Changing a nanobody against a YCII-related protein

The target is a YCII-related domain-containing protein from Flaviaesturariibacter.

Target sequence: MFLINLTYRVAPDEVDRHLDAHRVFLERGYADGHFICSGPKAPRTGGIILARGDYDSIMRLIAEDPFYVHSVAEYHLQEFQPTMWAKGFDLTPGPSPGGEG

Starting nanobody, numbered sequentially along the chain: QVQLVESGGSLVQPGGSLRLSCAASGRTSDIVAMGWFRQAPGKEREFVAAIIVIPGAPNYADSAKGRFTLSRDNTKNTVYLQMNSLKPDDTAVYYCAAVDRHNGIVFGGDFAYWGQGTQVTVSS

Here is the predicted structure of the unmutated complex.
């Protein structure tokens, strides 16, 4: 699994200009089964996306994000292996995308 | 270990064009992004352009949009920065930078690997 940590590099007004397009990107990520949850940081200095998939699939998704295309945010990617989760939440990957390596 | 070697920096007249290249060597299979930064005298280093290796999607700082084009040759692990309509404000040392998959940084922030820089001077 991946924690995608976005940190805004532009003013909130510039972030807001791209926010609707960013939400469309997020909807595609959820529909594809890659995105588990996402939201703004507190305070609003960026956002976090919790995702599953292989590294190359996550990089392809980031390249489609309007926040990447317009240089709105920097991206920090942390891979981790969930071994524990809350009752009623299973964070183990769905069908594996074939991440060898 | 990744080594980056820039070339192509030169003196050009305003309105001119220049092509920078950066060749990566070493453990290049782990590189996930390559990009260019620049530093003018007395200023902080600033982002110019970067490309995510897969799927090869570039992005640009506002100062570069419409004038600079970043491309990558996958077979040679080389990125090119085509700079057109150059202005005196583009005068700087241009640094190639790269991130591997172990750094956690995909775009922005501090890149893990840096070249020595190549001087671009735009003056009549």
């Amino acid at each position: 699994m991946f924690l995608i940590n976005l940190t805004y590099r532009v003013a909130p007004d510039e972030v807001d200009r791209h926010l609707d397009a960013h939400r469309v990107f997020l909807e595609r990520g959820y529909a594809d089964g890659h995105f588990i949850c996402s939201g703004p940081k507190a305070p609003r200095t960026g956002g976090i996306i919790l995702a599953r998939g292989d590294y190359d699939s996550i990089m392809r998704l980031i390249a489609e994000d309007p926040f990447y295309v317009h240089s709105v945010a920097e991206y920090h990617l942390q891979e981790f292996q969930p071994t524990m989760w809350a009752k009623g939440f299973d964070l183990t990957p769905g069908p594996s995308p074939g991440g060898e390596g | 270990q990744v080594q980056l070697v820039e070339s192509g920096g030169s003196l050009v007249q305003p309105g001119g064009s220049l092509r920078l290249s950066c060749a990566a060597s070493g453990r290049t299979s782990d590189i996930v992004a390559m990009g260019w930064f620049r530093q003018a005298p007395g200023k902080e280093r600033e982002f110019v352009a970067a490309i995510i290796v897969i799927p090869g999607a570039p992005n640009y700082a506002d100062s570069a949009k419409g004038r600079f084009t970043l491309s990558r040759d996958n077979t040679k692990n080389t990125v090119y920065l085509q700079m057109n309509s150059l202005k005196p404000d583009d005068t700087a040392v241009y640094y190639c930078a790269a991130v591997d998959r172990h750094n956690g940084i995909v775009f922005g922030g501090d890149f893990a690997y840096w070249g020595q820089g190549t001087q671009v001077t735009v003056s009549s």

All structures and binding effects described here come from prediction, not laboratory measurement.

1. Q: What do I51F in CDR2 and G104T in CDR3 do to the starting design, the first parent? A: Predicted affinity decreases sharply. Binder Ile51 only grazes target Tyr68, as Gly104 does His76 and Leu77. The mutant has no reliable pose; larger side chains may crowd these margins.

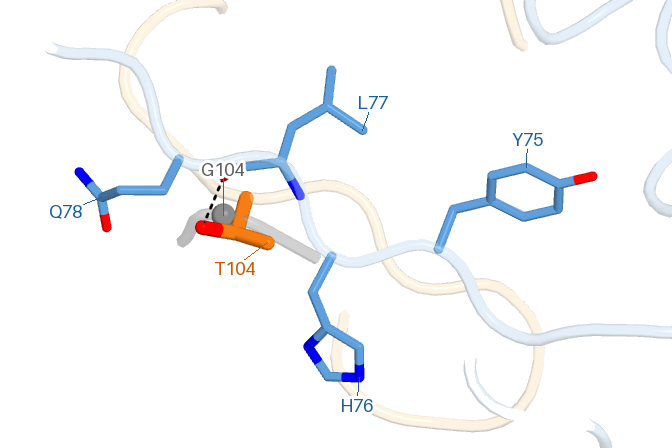
G104T near target His76 and Leu77, with the old side chain gray, the new one orange and target residues blue. Each close-up shows one of several predicted models, with close polar atoms joined by dashes; the text follows the consensus of the predictions, so the two can differ.

2. Q: How does R101N with F107E, both in CDR3, fare? A: The predicted effect is strongly negative. Binder Arg101 brushes target Tyr55, while Phe107 rests against Tyr68 and Tyr75 and shares a backbone hydrogen bond with Tyr75. No convincing complex forms, plausibly because a charge replaces a ring among aromatic neighbors.

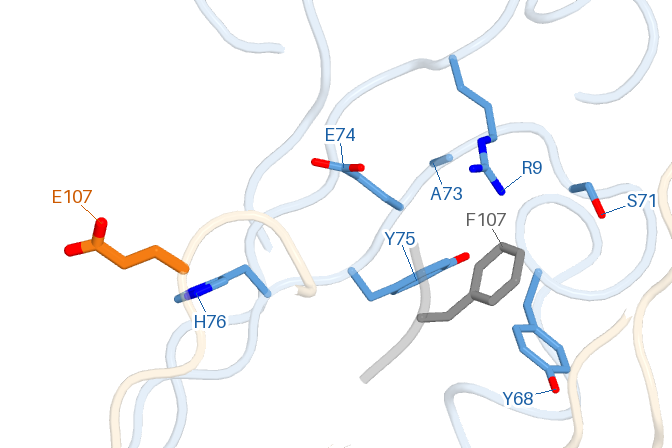
F107E, laid onto the parent's pose, near target Tyr68 and Tyr75.

3. Q: What follows from A33S in CDR1 and G108P in CDR3? A: Predicted affinity increases, and this mutant becomes the parent. Binder position 33 makes no lasting contact either way. Pro108 skims target Arg9 and Glu74, as glycine did, plus Ala73. Binder Phe107 gains target Ile62, though Asn59 loses packing on target Val69 and Val106 its backbone bond to target Tyr75. Proline may stiffen the loop helpfully, but neither change is isolated.

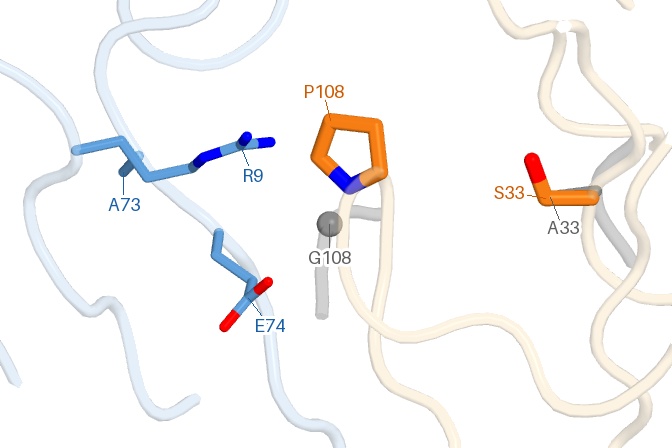
G108P and A33S, with target Arg9, Ala73 and Glu74.

4. Q: What about F107L and G109Y in CDR3? A: The pair is predicted to diminish binding greatly. The parent's Phe107 nestles among target Met59, Ile62, Tyr68, Tyr75 and Leu77, and Gly109 just reaches Glu74. The mutant cannot be placed reliably. Leucine may underfill the hydrophobic site, or tyrosine may not fit.

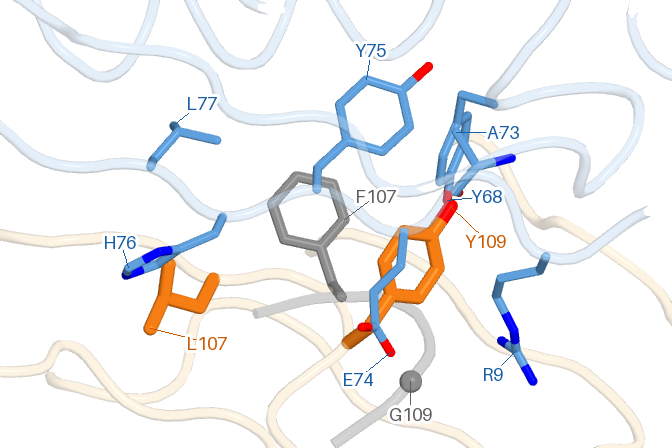
F107L and G109Y, laid onto the parent's pose, near target Tyr68, Glu74 and Tyr75.

5. Q: How do I52L and P55V in CDR2 compare with the parent? A: Predicted affinity is essentially unchanged, and the parent stays. Binder Leu52 keeps target Ala63 and Tyr68 but loses Met59; Val55 covers Arg60 and Ala63 as proline did. Elsewhere, binder Arg101 gains a salt bridge to target Asp56, and Asn103 hydrogen bonds to Gln78 and the Glu79 backbone. Similar nonpolar side chains seem tolerated, or gains offset losses.

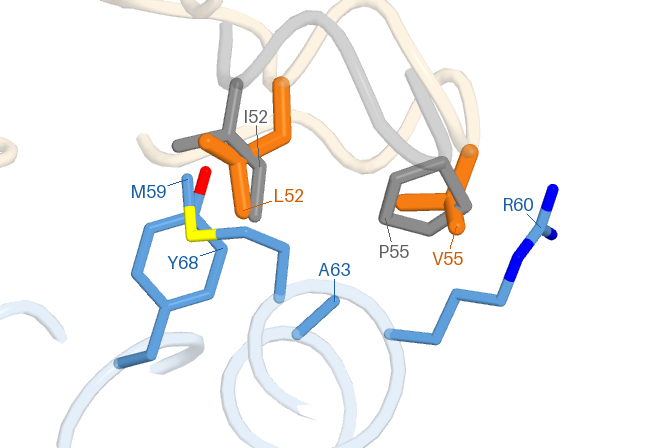
I52L and P55V, with target Met59, Arg60, Ala63 and Tyr68.

6. Q: What happens with P55W in CDR2 and R101K in CDR3? A: They are computed to be highly unfavorable. Binder Pro55 lies against Arg60 and Ala63 on a target helix, and Arg101 against Tyr55. No dependable pose remains. Tryptophan may be too bulky, and lysine lacks arginine's flat head.

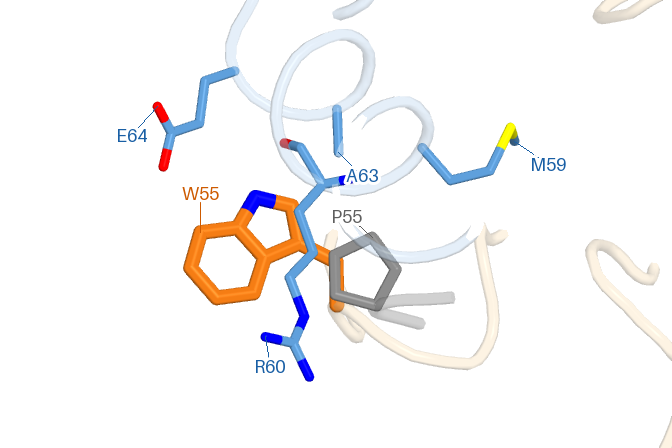
P55W near target Arg60 and Ala63.

7. Q: What is the result of I51V in CDR2 with G109R in CDR3? A: Predicted affinity decreases. Binder Val51 loses isoleucine's faint contact with target Tyr68, while Arg109 leans on Glu74 more than glycine did. Despite the opposite charges, no salt bridge appears, and the contacts do not clearly explain the decline.

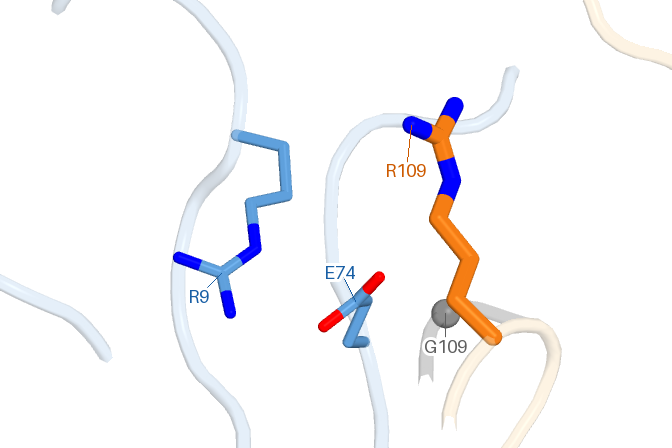
G109R with target Arg9 and Glu74.

8. Q: How do P55N in CDR2 and P108A in CDR3 perform? A: The predicted effect is negative. Binder Asn55 only grazes target Arg60 and Ala63, where proline sat snugly. Ala108 keeps only the light touch on Glu74, and binder Ile105 loses its packing against target Leu77. Removing both prolines may loosen both loops.

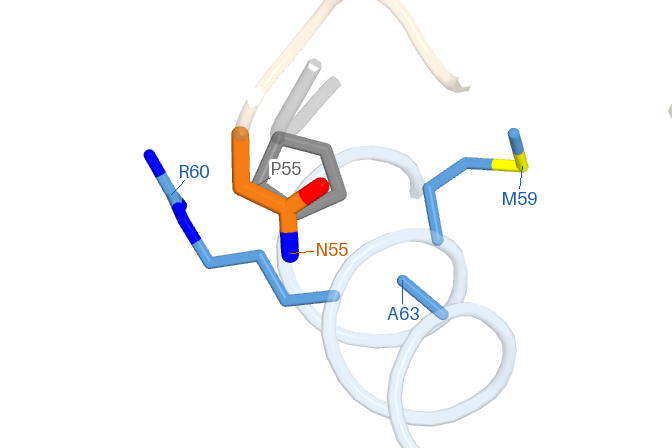
P55N near target Met59, Arg60 and Ala63.

9. Q: What comes of I52P and A57S in CDR2? A: They are predicted to diminish binding severely. Binder Ile52 normally meets target Met59, Ala63 and Tyr68; Ala57 meets Ala63 and hydrogen bonds through its backbone to Tyr68. The mutant finds no trustworthy pose. Proline could distort the loop, and serine adds polarity at a nonpolar contact.

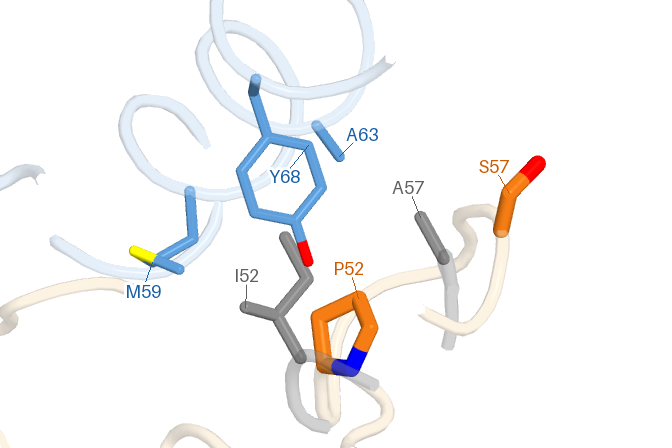
I52P and A57S, with target Met59, Ala63 and Tyr68.

10. Q: And P55Q in CDR2 with D110R in CDR3? A: Predicted affinity decreases steeply, with no credible pose. Binder Pro55 covered target Arg60 and Ala63, while Asp110 hardly reached Glu74. Alongside the valine, tryptophan and asparagine mutants, this suggests position 55 prefers something small and nonpolar, though the charge reversal may contribute.

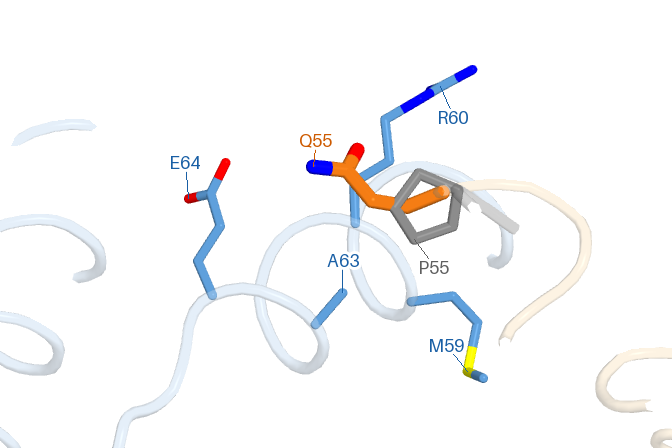
P55Q near target Arg60, Ala63 and Glu64.

11. Q: What do I105V and D110N do in CDR3? A: This mutant is computed to be very unfavorable. Binder Ile105 contacts target Tyr55 and Leu77, pairing backbones with the latter, whereas Asp110 is peripheral, near Glu74. The mutant's placement is uncertain. Valine may fall short of the hydrophobic patch, or aspartate may support the loop's shape.

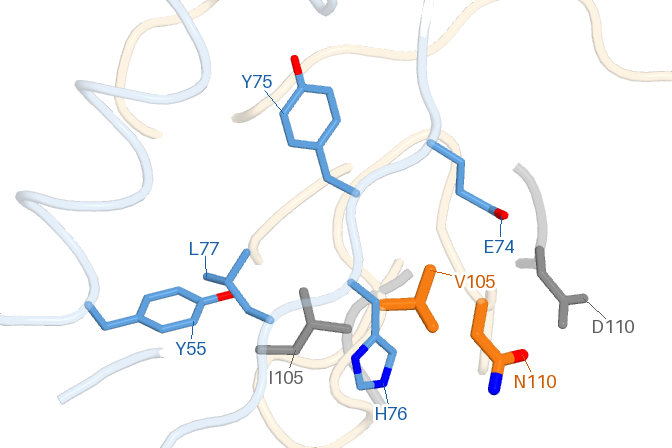
I105V and D110N, with target Tyr55, Glu74 and Leu77.

12. Q: What if I105V is combined with F107L? A: The predicted effect is heavily negative, and no reliable complex emerges. Binder Ile105 and Phe107 bond to the target strand's backbone at Leu77 and Tyr75 while filling the adjacent hydrophobic surface. Both replacements are nonpolar but smaller, suggesting that size and shape matter.

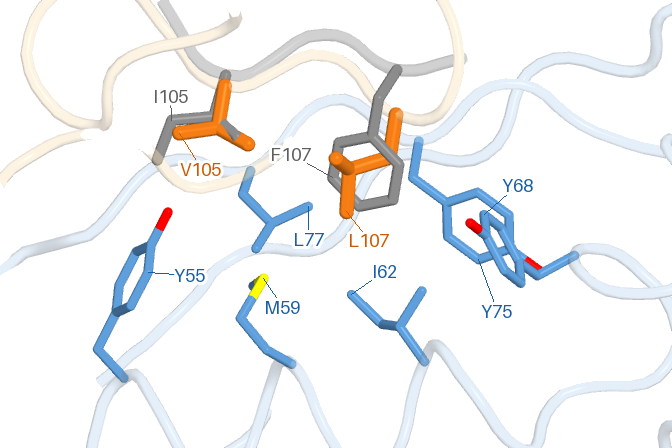
F107L and I105V, with target Tyr55, Tyr68, Tyr75 and Leu77.

13. Q: How does R101P with D110Y in CDR3 turn out? A: Predicted affinity decreases drastically. The parent's Arg101 rests on target Tyr55, and Asp110 brushes Glu74; the mutant has no dependable pose. Proline removes a long side chain and constrains the backbone, although either change could be responsible.

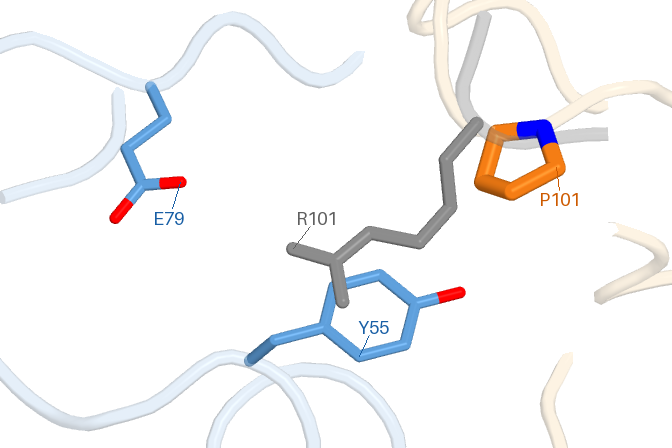
R101P, laid onto the parent's pose, near target Tyr55 and Glu79.

14. Q: What is the effect of P58V in CDR2 and F107N in CDR3? A: The combination is predicted to diminish binding greatly. Binder Pro58 only skims target Tyr68, but Phe107 is central to the interface. No convincing pose results, probably because small, polar asparagine cannot replace the ring.

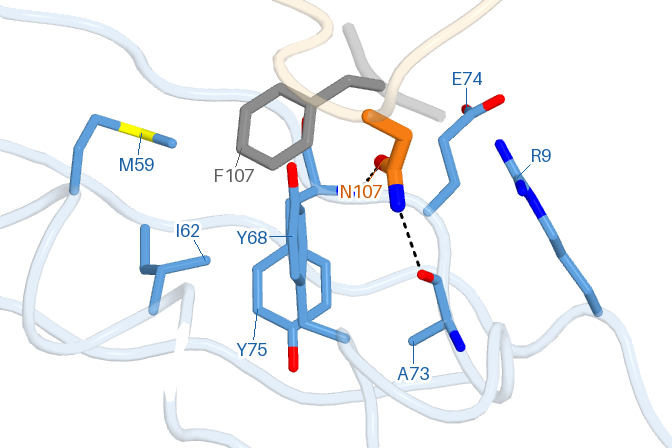
F107N near target Met59, Ile62, Tyr68 and Tyr75.

15. Q: How about I51V in CDR2 with F111Y in CDR3? A: They are predicted to boost binding greatly, giving a new parent. Binder Val51 grazes target Tyr68 as isoleucine did, and neither ring at 111 holds a target contact. Binder Ile54 gains packing on target Tyr55, while Asp62 approaches the like-charged target Glu14. The benefit may come indirectly from loop positioning. Since I51V also appeared in mutant 7, its partner evidently matters.

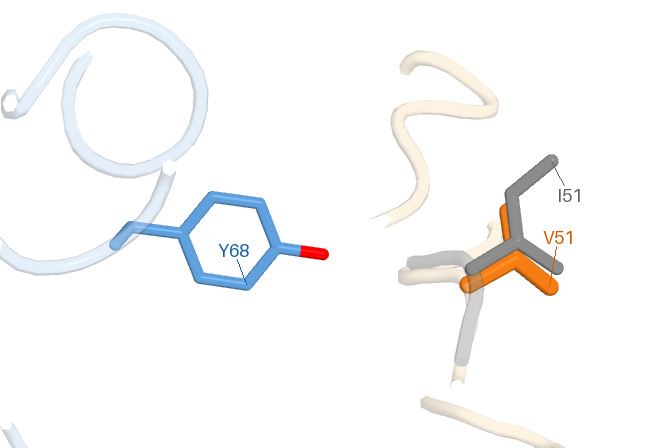
I51V with target Tyr68.

16. Q: What do V53W in CDR2 and V106N in CDR3 bring? A: The predicted effect is positive, and both carry into the parent. Binder position 53 has no steady target contact before or after. Asn106 keeps valine's contact with target His76 but drops Glu74, and binder Ile105 gains target Tyr55. That packing may help, though neither change can claim it alone.

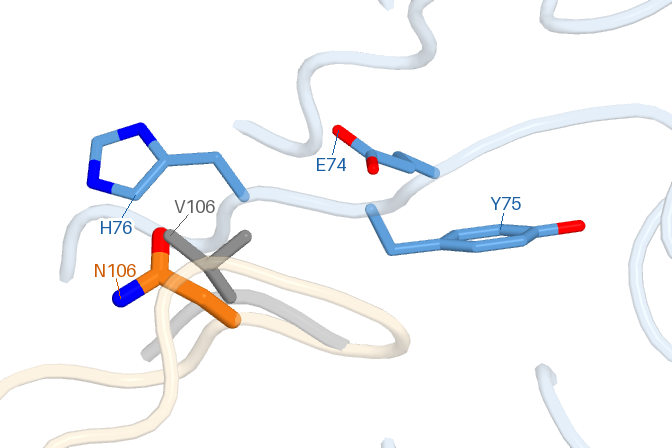
V106N with target Glu74, Tyr75 and His76.

17. Q: What results from I54L in CDR2 and N106Q in CDR3? A: The mutant is computed to be strongly unfavorable. Binder Ile54 fits against target Tyr55, Asp56, Met59 and Arg60, whereas leucine merely brushes the last three. Gln106 trades packing on target His76 for a hydrogen bond to Glu74. Binder Val32 gains packing on target Met59 and Asn59 a hydrogen bond to target Ser71, but Arg101 loses its salt bridge to target Glu79. The new contacts apparently cannot offset those lost.

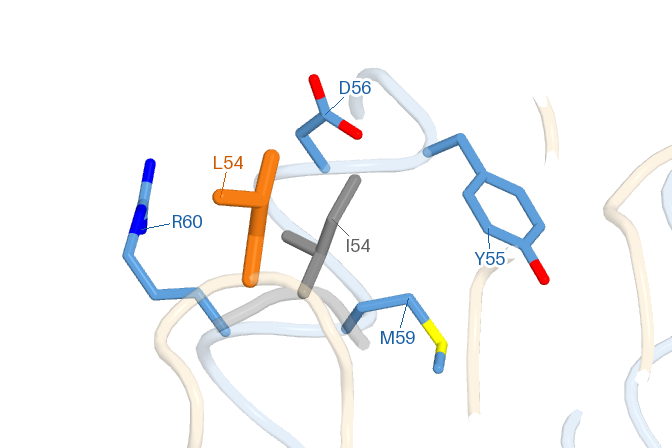
I54L with target Tyr55, Asp56, Met59 and Arg60.

The best design is mutant 16, carrying A33S, I51V, V53W, V106N, G108P and F111Y. Its interface is confidently modelled, and its predicted affinity is far above that of the start.

Final sequence: QVQLVESGGSLVQPGGSLRLSCAASGRTSDIVSMGWFRQAPGKEREFVAAVIWIPGAPNYADSAKGRFTLSRDNTKNTVYLQMNSLKPDDTAVYYCAAVDRHNGINFPGDYAYWGQGTQVTVSS

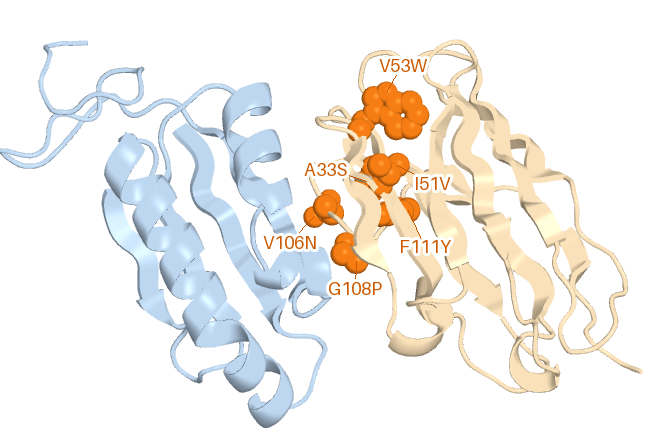
The final complex, with the target pale blue, the binder pale orange and side chains differing from the start as orange spheres.

The predictions favor a binder that covers the target's hydrophobic surface between helices and strand. In CDR3, that means aromatic Phe107 and full-sized Ile105, bonded backbone to backbone with target Tyr75 and Leu77, plus Arg101 reaching target Tyr55 and Glu79. Binder Asn106 and Pro108 rest on target His76 and Glu74. In CDR2, they favor aliphatic side chains at 52 and 54 and a compact nonpolar one at 55 against the helix. Binder Ala57 and Asn59 hydrogen bond to target Tyr68, and framework Tyr60 to target Ser71.

The predictions discourage shrinking binder positions 105 or 107, placing bulky or polar residues at 55, leucine at 54, and replacing Arg101 or Asp110. Because every change came paired, these preferences remain inferences. The predicted gains come from keeping the main hydrophobic contacts while changing residues around them.